Interviewer: Let's begin with the surface. The target is the DUF930 domain-containing protein from *Paludibacterium paludis*, and the binder, a nanobody, covers a patch where helices, strands and loops meet. Part of that patch is acidic, part is greasy and aromatic, and a polar loop runs alongside. Here are the two chains, each numbered sequentially, so antibody numbering schemes don't apply.
Target: MQTVLWKSVMTTVLIGITALAHADEPVKLSEAQQKRVDAAIARLKSAEDRATASAWSTAKKAAEILCGPASLRAAKKQDPSVDKVFLGDNSTESLKLVSAGRLEGRGSMRTRKGWRDMTFVCTLNPMSGKTVRVAITPTR
Starting nanobody: DVQLQASGGGSVQAGGSLRLSCVASQNIANINGLGWYRQVPGSQRERVALIFLRDGWDAGSVEGRFTISRDNAKNSIYLQMNNLKPEDSAVYYCRAPNSDRYWGQGTQVTVSS
What does the starting binder do there?

Designer: Most of its contacts come from CDR1 and CDR2. Binder Arg54 forms salt bridges with target Glu48 and Asp49, on a helix. Binder Leu53 lies against target Thr52 and Trp56, while Leu50 and Phe52 cover target Phe86. Framework Arg47 pairs with target Asp117. Bear in mind that the structures and the rankings alike are computed; nobody has measured binding here.

Interviewer: That design is our first template. Step one combines p.Asn32Leu in CDR1 with p.Pro97Arg in CDR3. Is this variant going to bind the target worse?

Designer: Yes, worse, by prediction, so the template stays. Binder Asn32 rests on target Trp56 and Lys60, and Pro97 only grazes target Asp89. The variant's own pose is too uncertain to read. One possible reason is that leucine cannot hydrogen-bond as asparagine can, but the pair isn't separated.

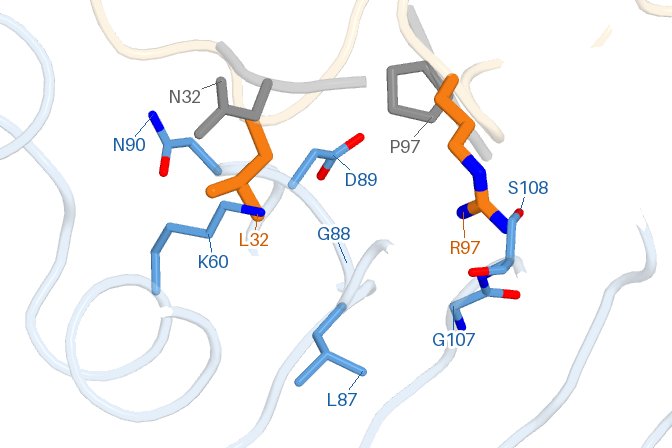
Close-up of p.Asn32Leu and p.Pro97Arg near target Lys60, Asp89 and Asn90, with the old side chains gray, the new ones orange and the target's residues blue. Throughout, dashed lines are the polar contacts of just the one model drawn; a bond that most other predictions lack is treated as absent in the text.

Interviewer: Step two makes three substitutions: p.Ile31Ala, p.Leu53Lys and p.Asp58Ser. Does the trio strengthen the binding of the binder to the target?

Designer: No, binding is predicted to get weaker, and the template is unchanged. Binder Leu53 sits against target Asp49, Thr52 and Trp56. Ile31 makes slight contact with target Asn90, and Asp58 has no lasting contact. Swapping greasy leucine for charged lysine beside Trp56 may be costly, though the model doesn't place the variant reliably and the three changes arrive together.

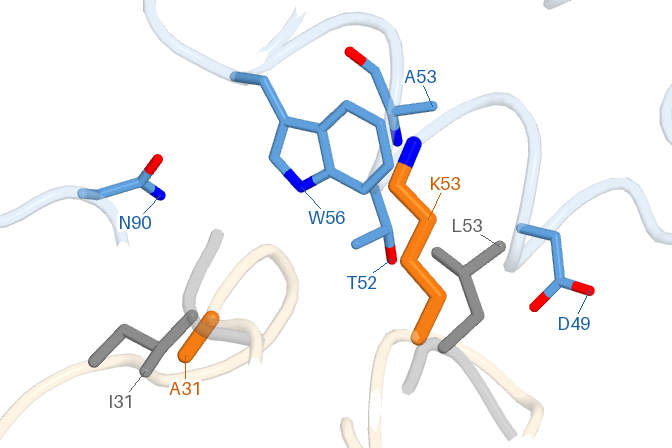
Close-up of p.Leu53Lys and p.Ile31Ala, with target Asp49, Thr52, Trp56 and Asn90.

Interviewer: Step three is a single substitution in CDR2, p.Arg54Tyr. What is the expected affinity change?

Designer: A decrease, so Arg54 remains. In the template it forms salt bridges with target Glu48 and Asp49 and a hydrogen bond to Ser46. Tyrosine is bulky and uncharged, which I infer suits this acidic corner poorly. Its new contacts can't be read with confidence.

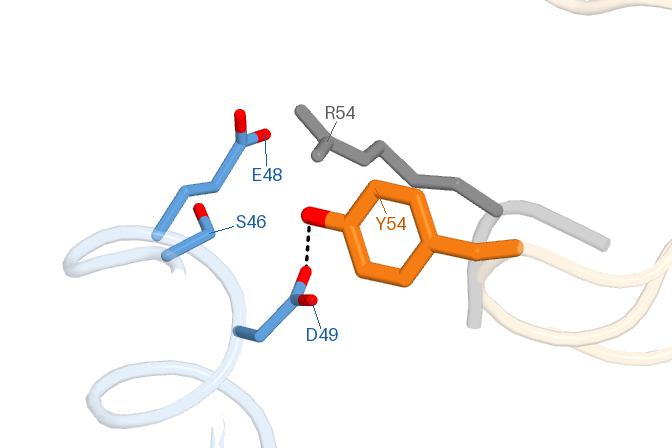
Close-up of p.Arg54Tyr beside target Ser46, Glu48 and Asp49.

Interviewer: Step four pairs p.Arg54Tyr with p.Pro97Ala. Here is a statement: this variant would impair recognition of the target. True?

Designer: True, recognition is predicted to be impaired, and neither substitution is kept. The same salt bridges are at stake at position 54, where tyrosine alone is also predicted to do worse. Pro97 has only a glancing contact with target Asp89, and alanine is smaller still. Its share can't be isolated, and again the pose is unclear.

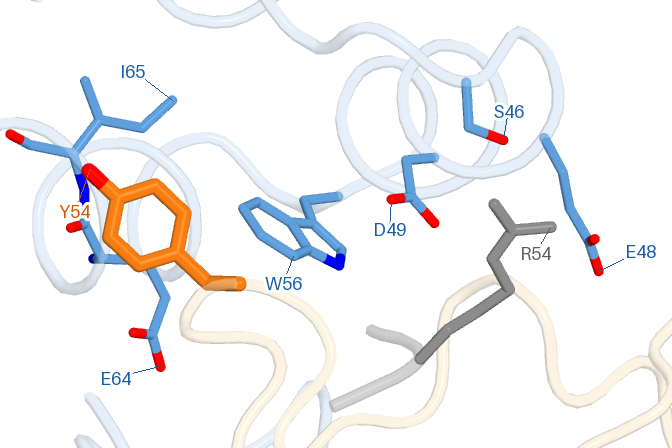
Close-up of p.Arg54Tyr, from the variant that also carries p.Pro97Ala, near target Ser46, Glu48, Asp49 and Trp56.

Interviewer: Step five returns to that position with p.Arg54Ser. Is the variant going to bind the target worse?

Designer: No, better, according to the prediction, and Ser54 enters the template. The salt bridges with target Glu48 and Asp49 go, as does the hydrogen bond to Ser46. In their place, Ser54 hydrogen-bonds to Asp49 through both its backbone and its side chain. Perhaps a small polar residue fits closer here, but the whole pose shifts, and the contacts at this position don't fully explain the gain.

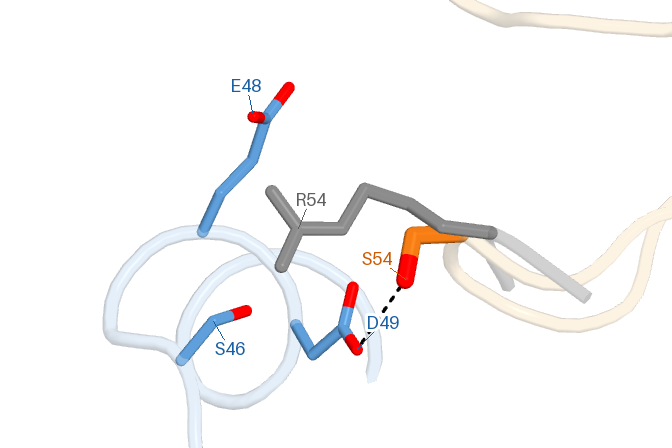
Close-up of p.Arg54Ser beside target Ser46, Glu48 and Asp49.

Interviewer: Step six takes that template and adds p.Ile51Asp and p.Ser54Gly. Does the pair strengthen binding?

Designer: No, the model expects much weaker binding, so both are dropped. Ile51 lightly touches target Phe86, a greasy neighbor that an acidic side chain is unlikely to suit. Glycine has no side chain, so it cannot keep Ser54's side-chain hydrogen bond to target Asp49. Either loss could matter, and the variant's placement is too doubtful to tell them apart.

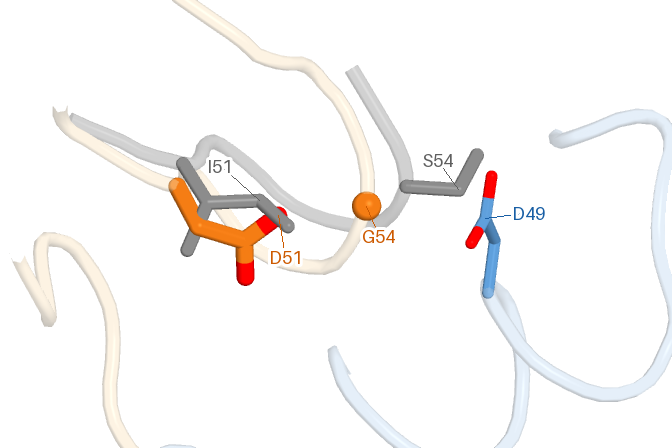
Close-up of p.Ser54Gly and p.Ile51Asp, with target Asp49.

Interviewer: Step seven is p.Trp57Asp, at the far end of CDR2. What is the expected affinity change?

Designer: A large decrease; Trp57 stays. This tryptophan lies across target Lys84, Arg110 and Trp115. Aspartate might attract the two basic residues, but it is small and has no aromatic face to set against them or Trp115. That is my inference, since the variant has no dependable pose.

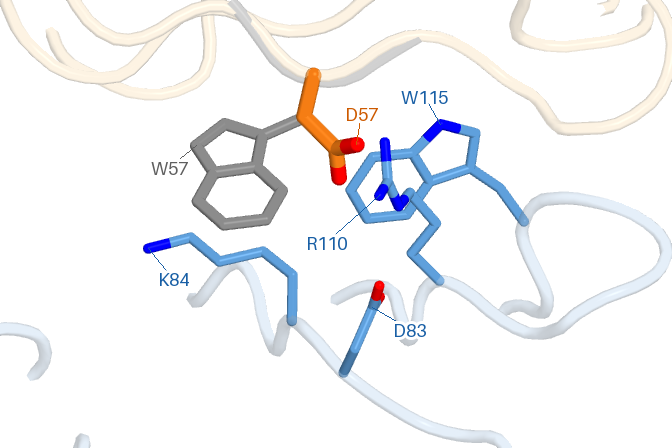
Close-up of p.Trp57Asp near target Lys84, Arg110 and Trp115.

Interviewer: Step eight is p.Asn32Ser. The statement is that it would impair recognition of the target. True?

Designer: True, impaired in the prediction, so the template keeps Asn32. Since the pose shift, Asn32 hydrogen-bonds to target Ser94, makes a backbone hydrogen bond to Lys60, and rests against Gly88 and Leu95. Ser32 loses all of that and keeps only faint contact with Trp56, Lys60 and Phe86. Serine is also polar, but probably too short to reach as much.

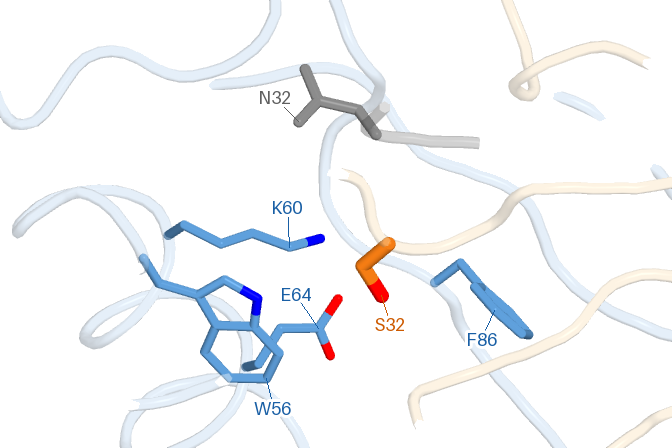
Close-up of p.Asn32Ser near target Trp56, Lys60, Glu64 and Phe86.

Interviewer: Step nine combines p.Trp57Asp with p.Ala59Phe. Is this variant going to bind the target worse?

Designer: Yes, far worse, the model predicts, and neither change is carried forward. Position 57 again gives up its broad aromatic contact with target Lys84, Arg110 and Trp115, a change also predicted to do great harm by itself. Ala59 only skims target Gly114 and Trp115. Whether phenylalanine there helps or hurts can't be judged from this pair.

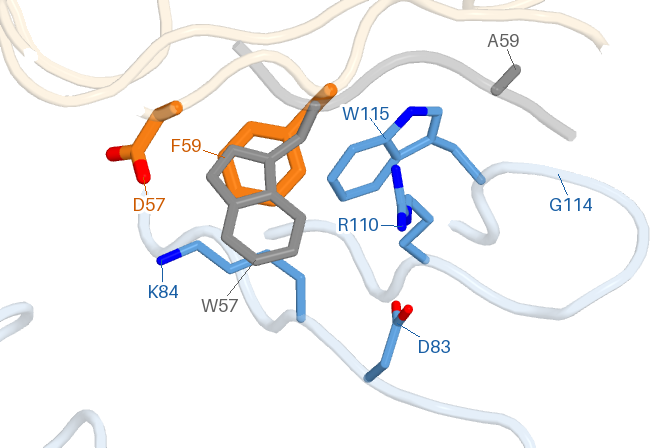
Close-up of p.Trp57Asp and p.Ala59Phe, with target Lys84, Arg110, Gly114 and Trp115.

Interviewer: Step ten moves mostly to CDR3: p.Pro97Ser and p.Asn98Trp, along with p.Ile31Ser in CDR1. Do they strengthen binding?

Designer: Yes, the trio is predicted to strengthen it, and all three join the template. Ser97 gains a hydrogen bond to target Asp89. Trp98 covers target Phe86, Asp89 and Gly107, where Asn98 had no steady contact. Ser31 touches Asn90 less than isoleucine did. The new CDR3 contacts plausibly help, but no single substitution can take the credit.

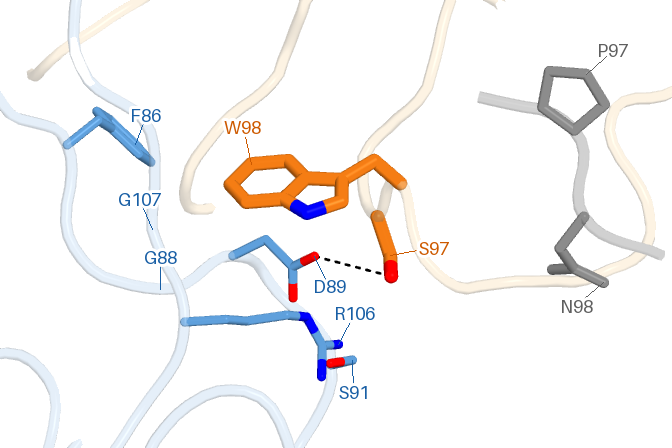
Close-up of p.Asn98Trp and p.Pro97Ser near target Phe86, Asp89, Arg106 and Gly107.

Interviewer: Step eleven is p.Leu50Tyr with p.Ile51Met, both in CDR2. What is the expected affinity change?

Designer: A decrease, so Leu50 and Ile51 remain. Tyr50 still covers target Phe86 and Trp115, while Met51 loses a slight contact with Phe86. The clearer losses are nearby: binder Trp57 comes away from target Trp115, and binder Asp58 loses its salt bridge with Arg110. The larger Tyr50 may be disturbing its neighbors, though the pair leaves that open.

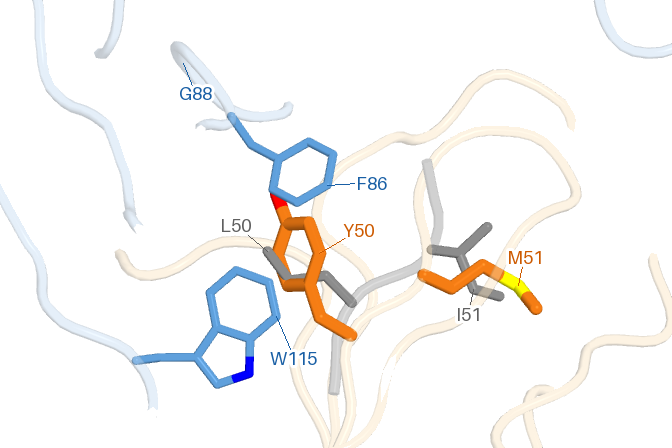
Close-up of p.Leu50Tyr and p.Ile51Met beside target Phe86, Gly88 and Trp115.

Interviewer: Step twelve joins p.Phe52Tyr and p.Ser54Asp. Would this variant impair recognition of the target, true or not?

Designer: True, and the predicted impairment is large; the template stands. Phe52 sits among target Trp56, Glu64 and Phe86, and tyrosine adds a polar hydroxyl there. Asp54 would bring negative charge toward target Glu48 and Asp49, so repulsion is a fair suspicion. The model gives no trustworthy pose to confirm it.

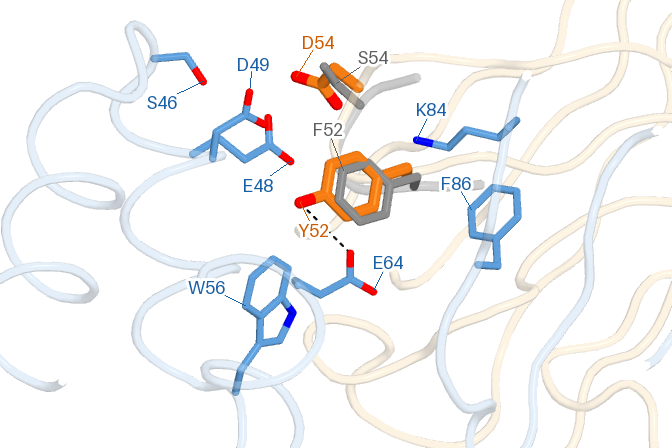
Close-up of p.Phe52Tyr and p.Ser54Asp, with target Glu48, Asp49, Trp56, Glu64 and Phe86.

Interviewer: Step thirteen puts p.Ser54Asp together with p.Leu34Thr. Is the variant going to bind the target worse?

Designer: Yes, far worse, by prediction, and neither is kept. This time the contacts are legible. Asp54 still touches target Asp49, but loses both hydrogen bonds to it and sits near Glu48 as well, like charge facing like. Repulsion is the likely reason. Position 34 has no steady target contact before or after, so its contribution is unknown.

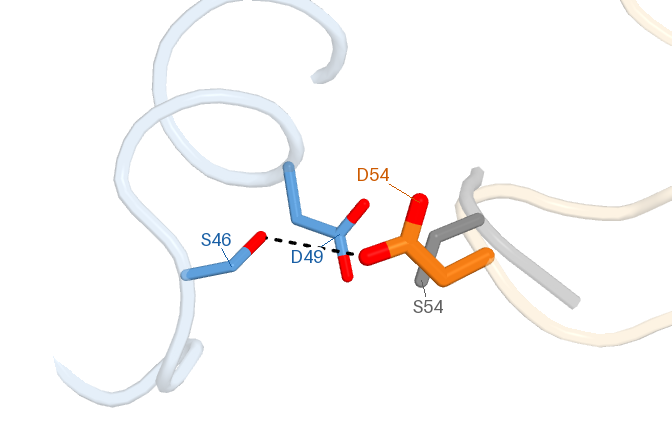
Close-up of p.Ser54Asp beside target Ser46 and Asp49.

Interviewer: Step fourteen is p.Leu53Ile plus p.Ser54Gly. Does this strengthen the binding of the binder to the target?

Designer: No, binding is predicted to become much weaker, so Leu53 and Ser54 stay. Leu53 nestles among target Leu44, Asp49, Thr52 and Trp56. Isoleucine is equally greasy but differently shaped, while glycine removes the side chain that bonds to Asp49. The second loss is easier to explain, yet the pair and its unclear pose prevent a firm split.

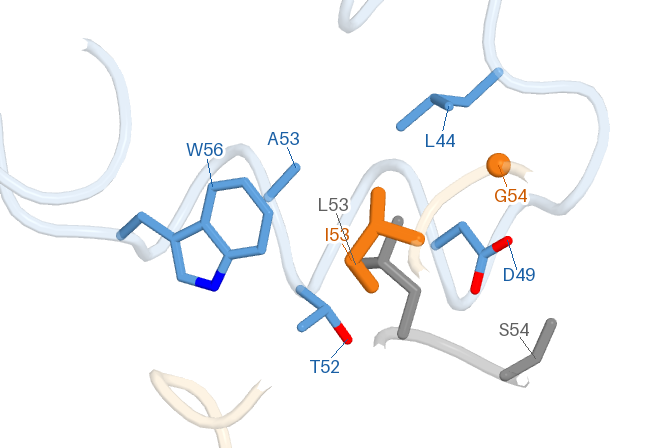
Close-up of p.Leu53Ile and p.Ser54Gly near target Leu44, Asp49, Thr52 and Trp56.

Interviewer: Step fifteen has three substitutions: p.Asn30Thr, p.Leu34Ala and p.Phe52Thr. What is the expected affinity change?

Designer: A decrease, and the template is untouched. Thr30 keeps its contact with target Ala55 and adds a backbone hydrogen bond to Asn90. Position 34 still meets nothing. Thr52, however, touches only target Phe86, where Phe52 also covers Trp56 and Glu64. Losing that aromatic bulk is the likeliest cause, though not an isolated one.

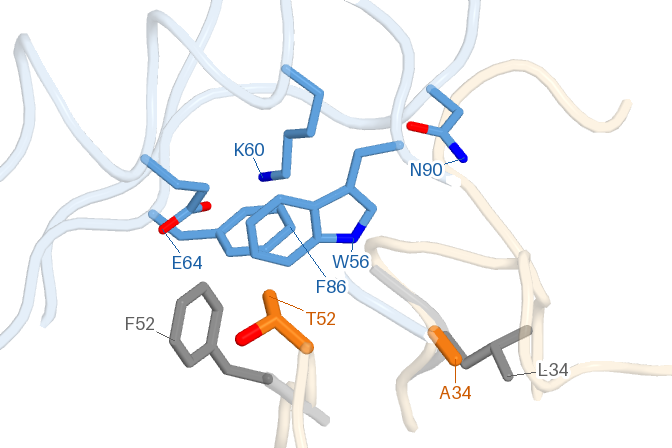
Close-up of p.Phe52Thr and p.Leu34Ala, with target Trp56, Lys60, Glu64 and Phe86.

Interviewer: Step sixteen combines p.Gly33Gln with p.Trp57Tyr. The statement: this variant would impair recognition of the target. True?

Designer: Not true; recognition is predicted to improve, and both substitutions enter the template. Gln33's side chain hydrogen-bonds to the backbone of target Gly88 and lies against Asp89, where glycine offered almost nothing. Tyr57 remains aromatic and covers target Lys84, Phe86, Arg110 and Trp115. The pose shifts too, trading some contacts elsewhere, so the gain belongs to the pair.

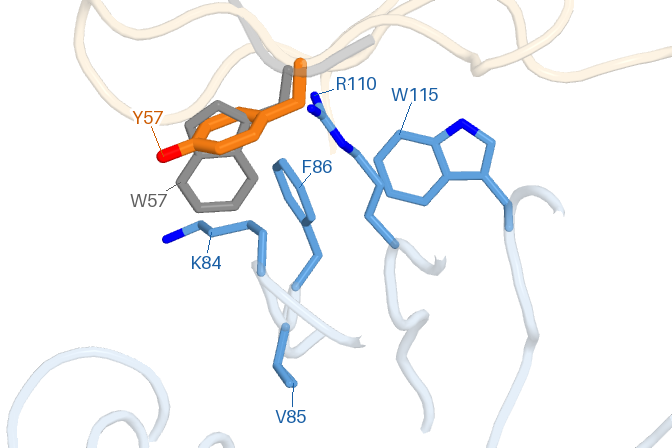
Close-up of p.Trp57Tyr near target Lys84, Phe86, Arg110 and Trp115.

Interviewer: Step seventeen is p.Asn30Gly with p.Trp98Asn, which puts the original residue back at position 98. Is it going to bind the target worse?

Designer: No, better, the model predicts, and both are adopted. By now Trp98 has only faint contact with target Thr92; Asn98 forms a backbone-to-backbone hydrogen bond with it. Gly30 stays near Ala55 and Trp56, as lightly as asparagine did. Around them, Asn32's side chain bonds to the backbone of Asp89, and Gln33 and Ser97 make backbone hydrogen bonds to Asn90. These may outweigh the few contacts lost, but the two changes aren't separated.

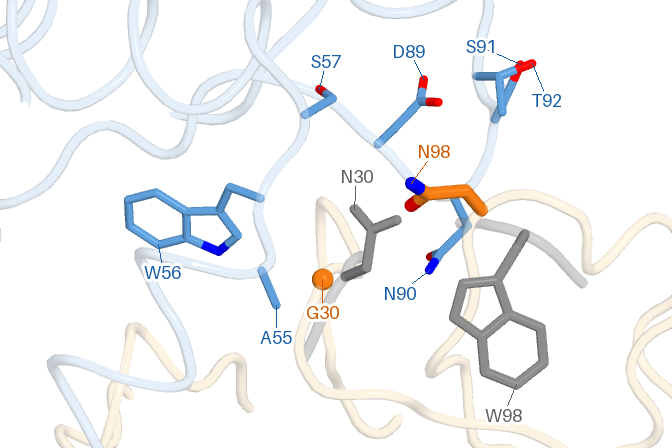
Close-up of p.Trp98Asn and p.Asn30Gly, with target Ala55, Trp56, Asp89, Asn90 and Thr92.

Interviewer: That was the last step. Which design ends up on top?

Designer: The step seventeen variant, predicted to be far better than the start. It carries Gly30, Ser31, Gln33, Ser54, Tyr57 and Ser97.
Final nanobody: DVQLQASGGGSVQAGGSLRLSCVASQNIAGSNQLGWYRQVPGSQRERVALIFLSDGYDAGSVEGRFTISRDNAKNSIYLQMNNLKPEDSAVYYCRASNSDRYWGQGTQVTVSS

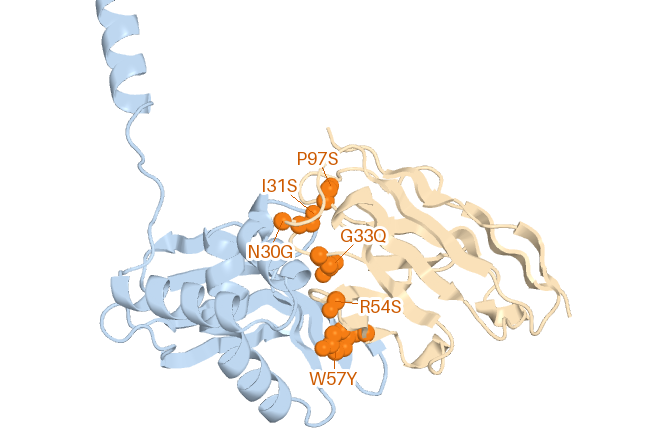
The whole final complex, target pale blue and binder pale orange, with the side chains that differ from the start as orange spheres.

Interviewer: So what does this target want from a binder?

Designer: The predictions favor a different chemistry for each part of the patch. Near target Glu48 and Asp49, position 54 does best with small, polar serine. Arginine and tyrosine rank lower in single swaps, and aspartate and glycine do badly in every pair that contains them. Avoid negative charge there.

Over target Phe86, Trp56 and Trp115, the predictions favor keeping Leu50, Phe52 and Leu53. Every variant that alters them falls behind, though always in company with other changes. Position 57 wants an aromatic: tryptophan serves, tyrosine appears in a better pair, and aspartate alone is very harmful. Beside it, Asp58 pairs with target Arg110, while Arg47 pairs with Asp117.

Along the target loop from Gly88 to Ser91, the need is for polar side chains that can hydrogen-bond. Asn32 is worth keeping, since serine alone does worse. Gln33 and Ser97 look useful, but each arrives with partners. At position 98, bulk isn't essential: tryptophan comes in with one predicted gain and leaves with another.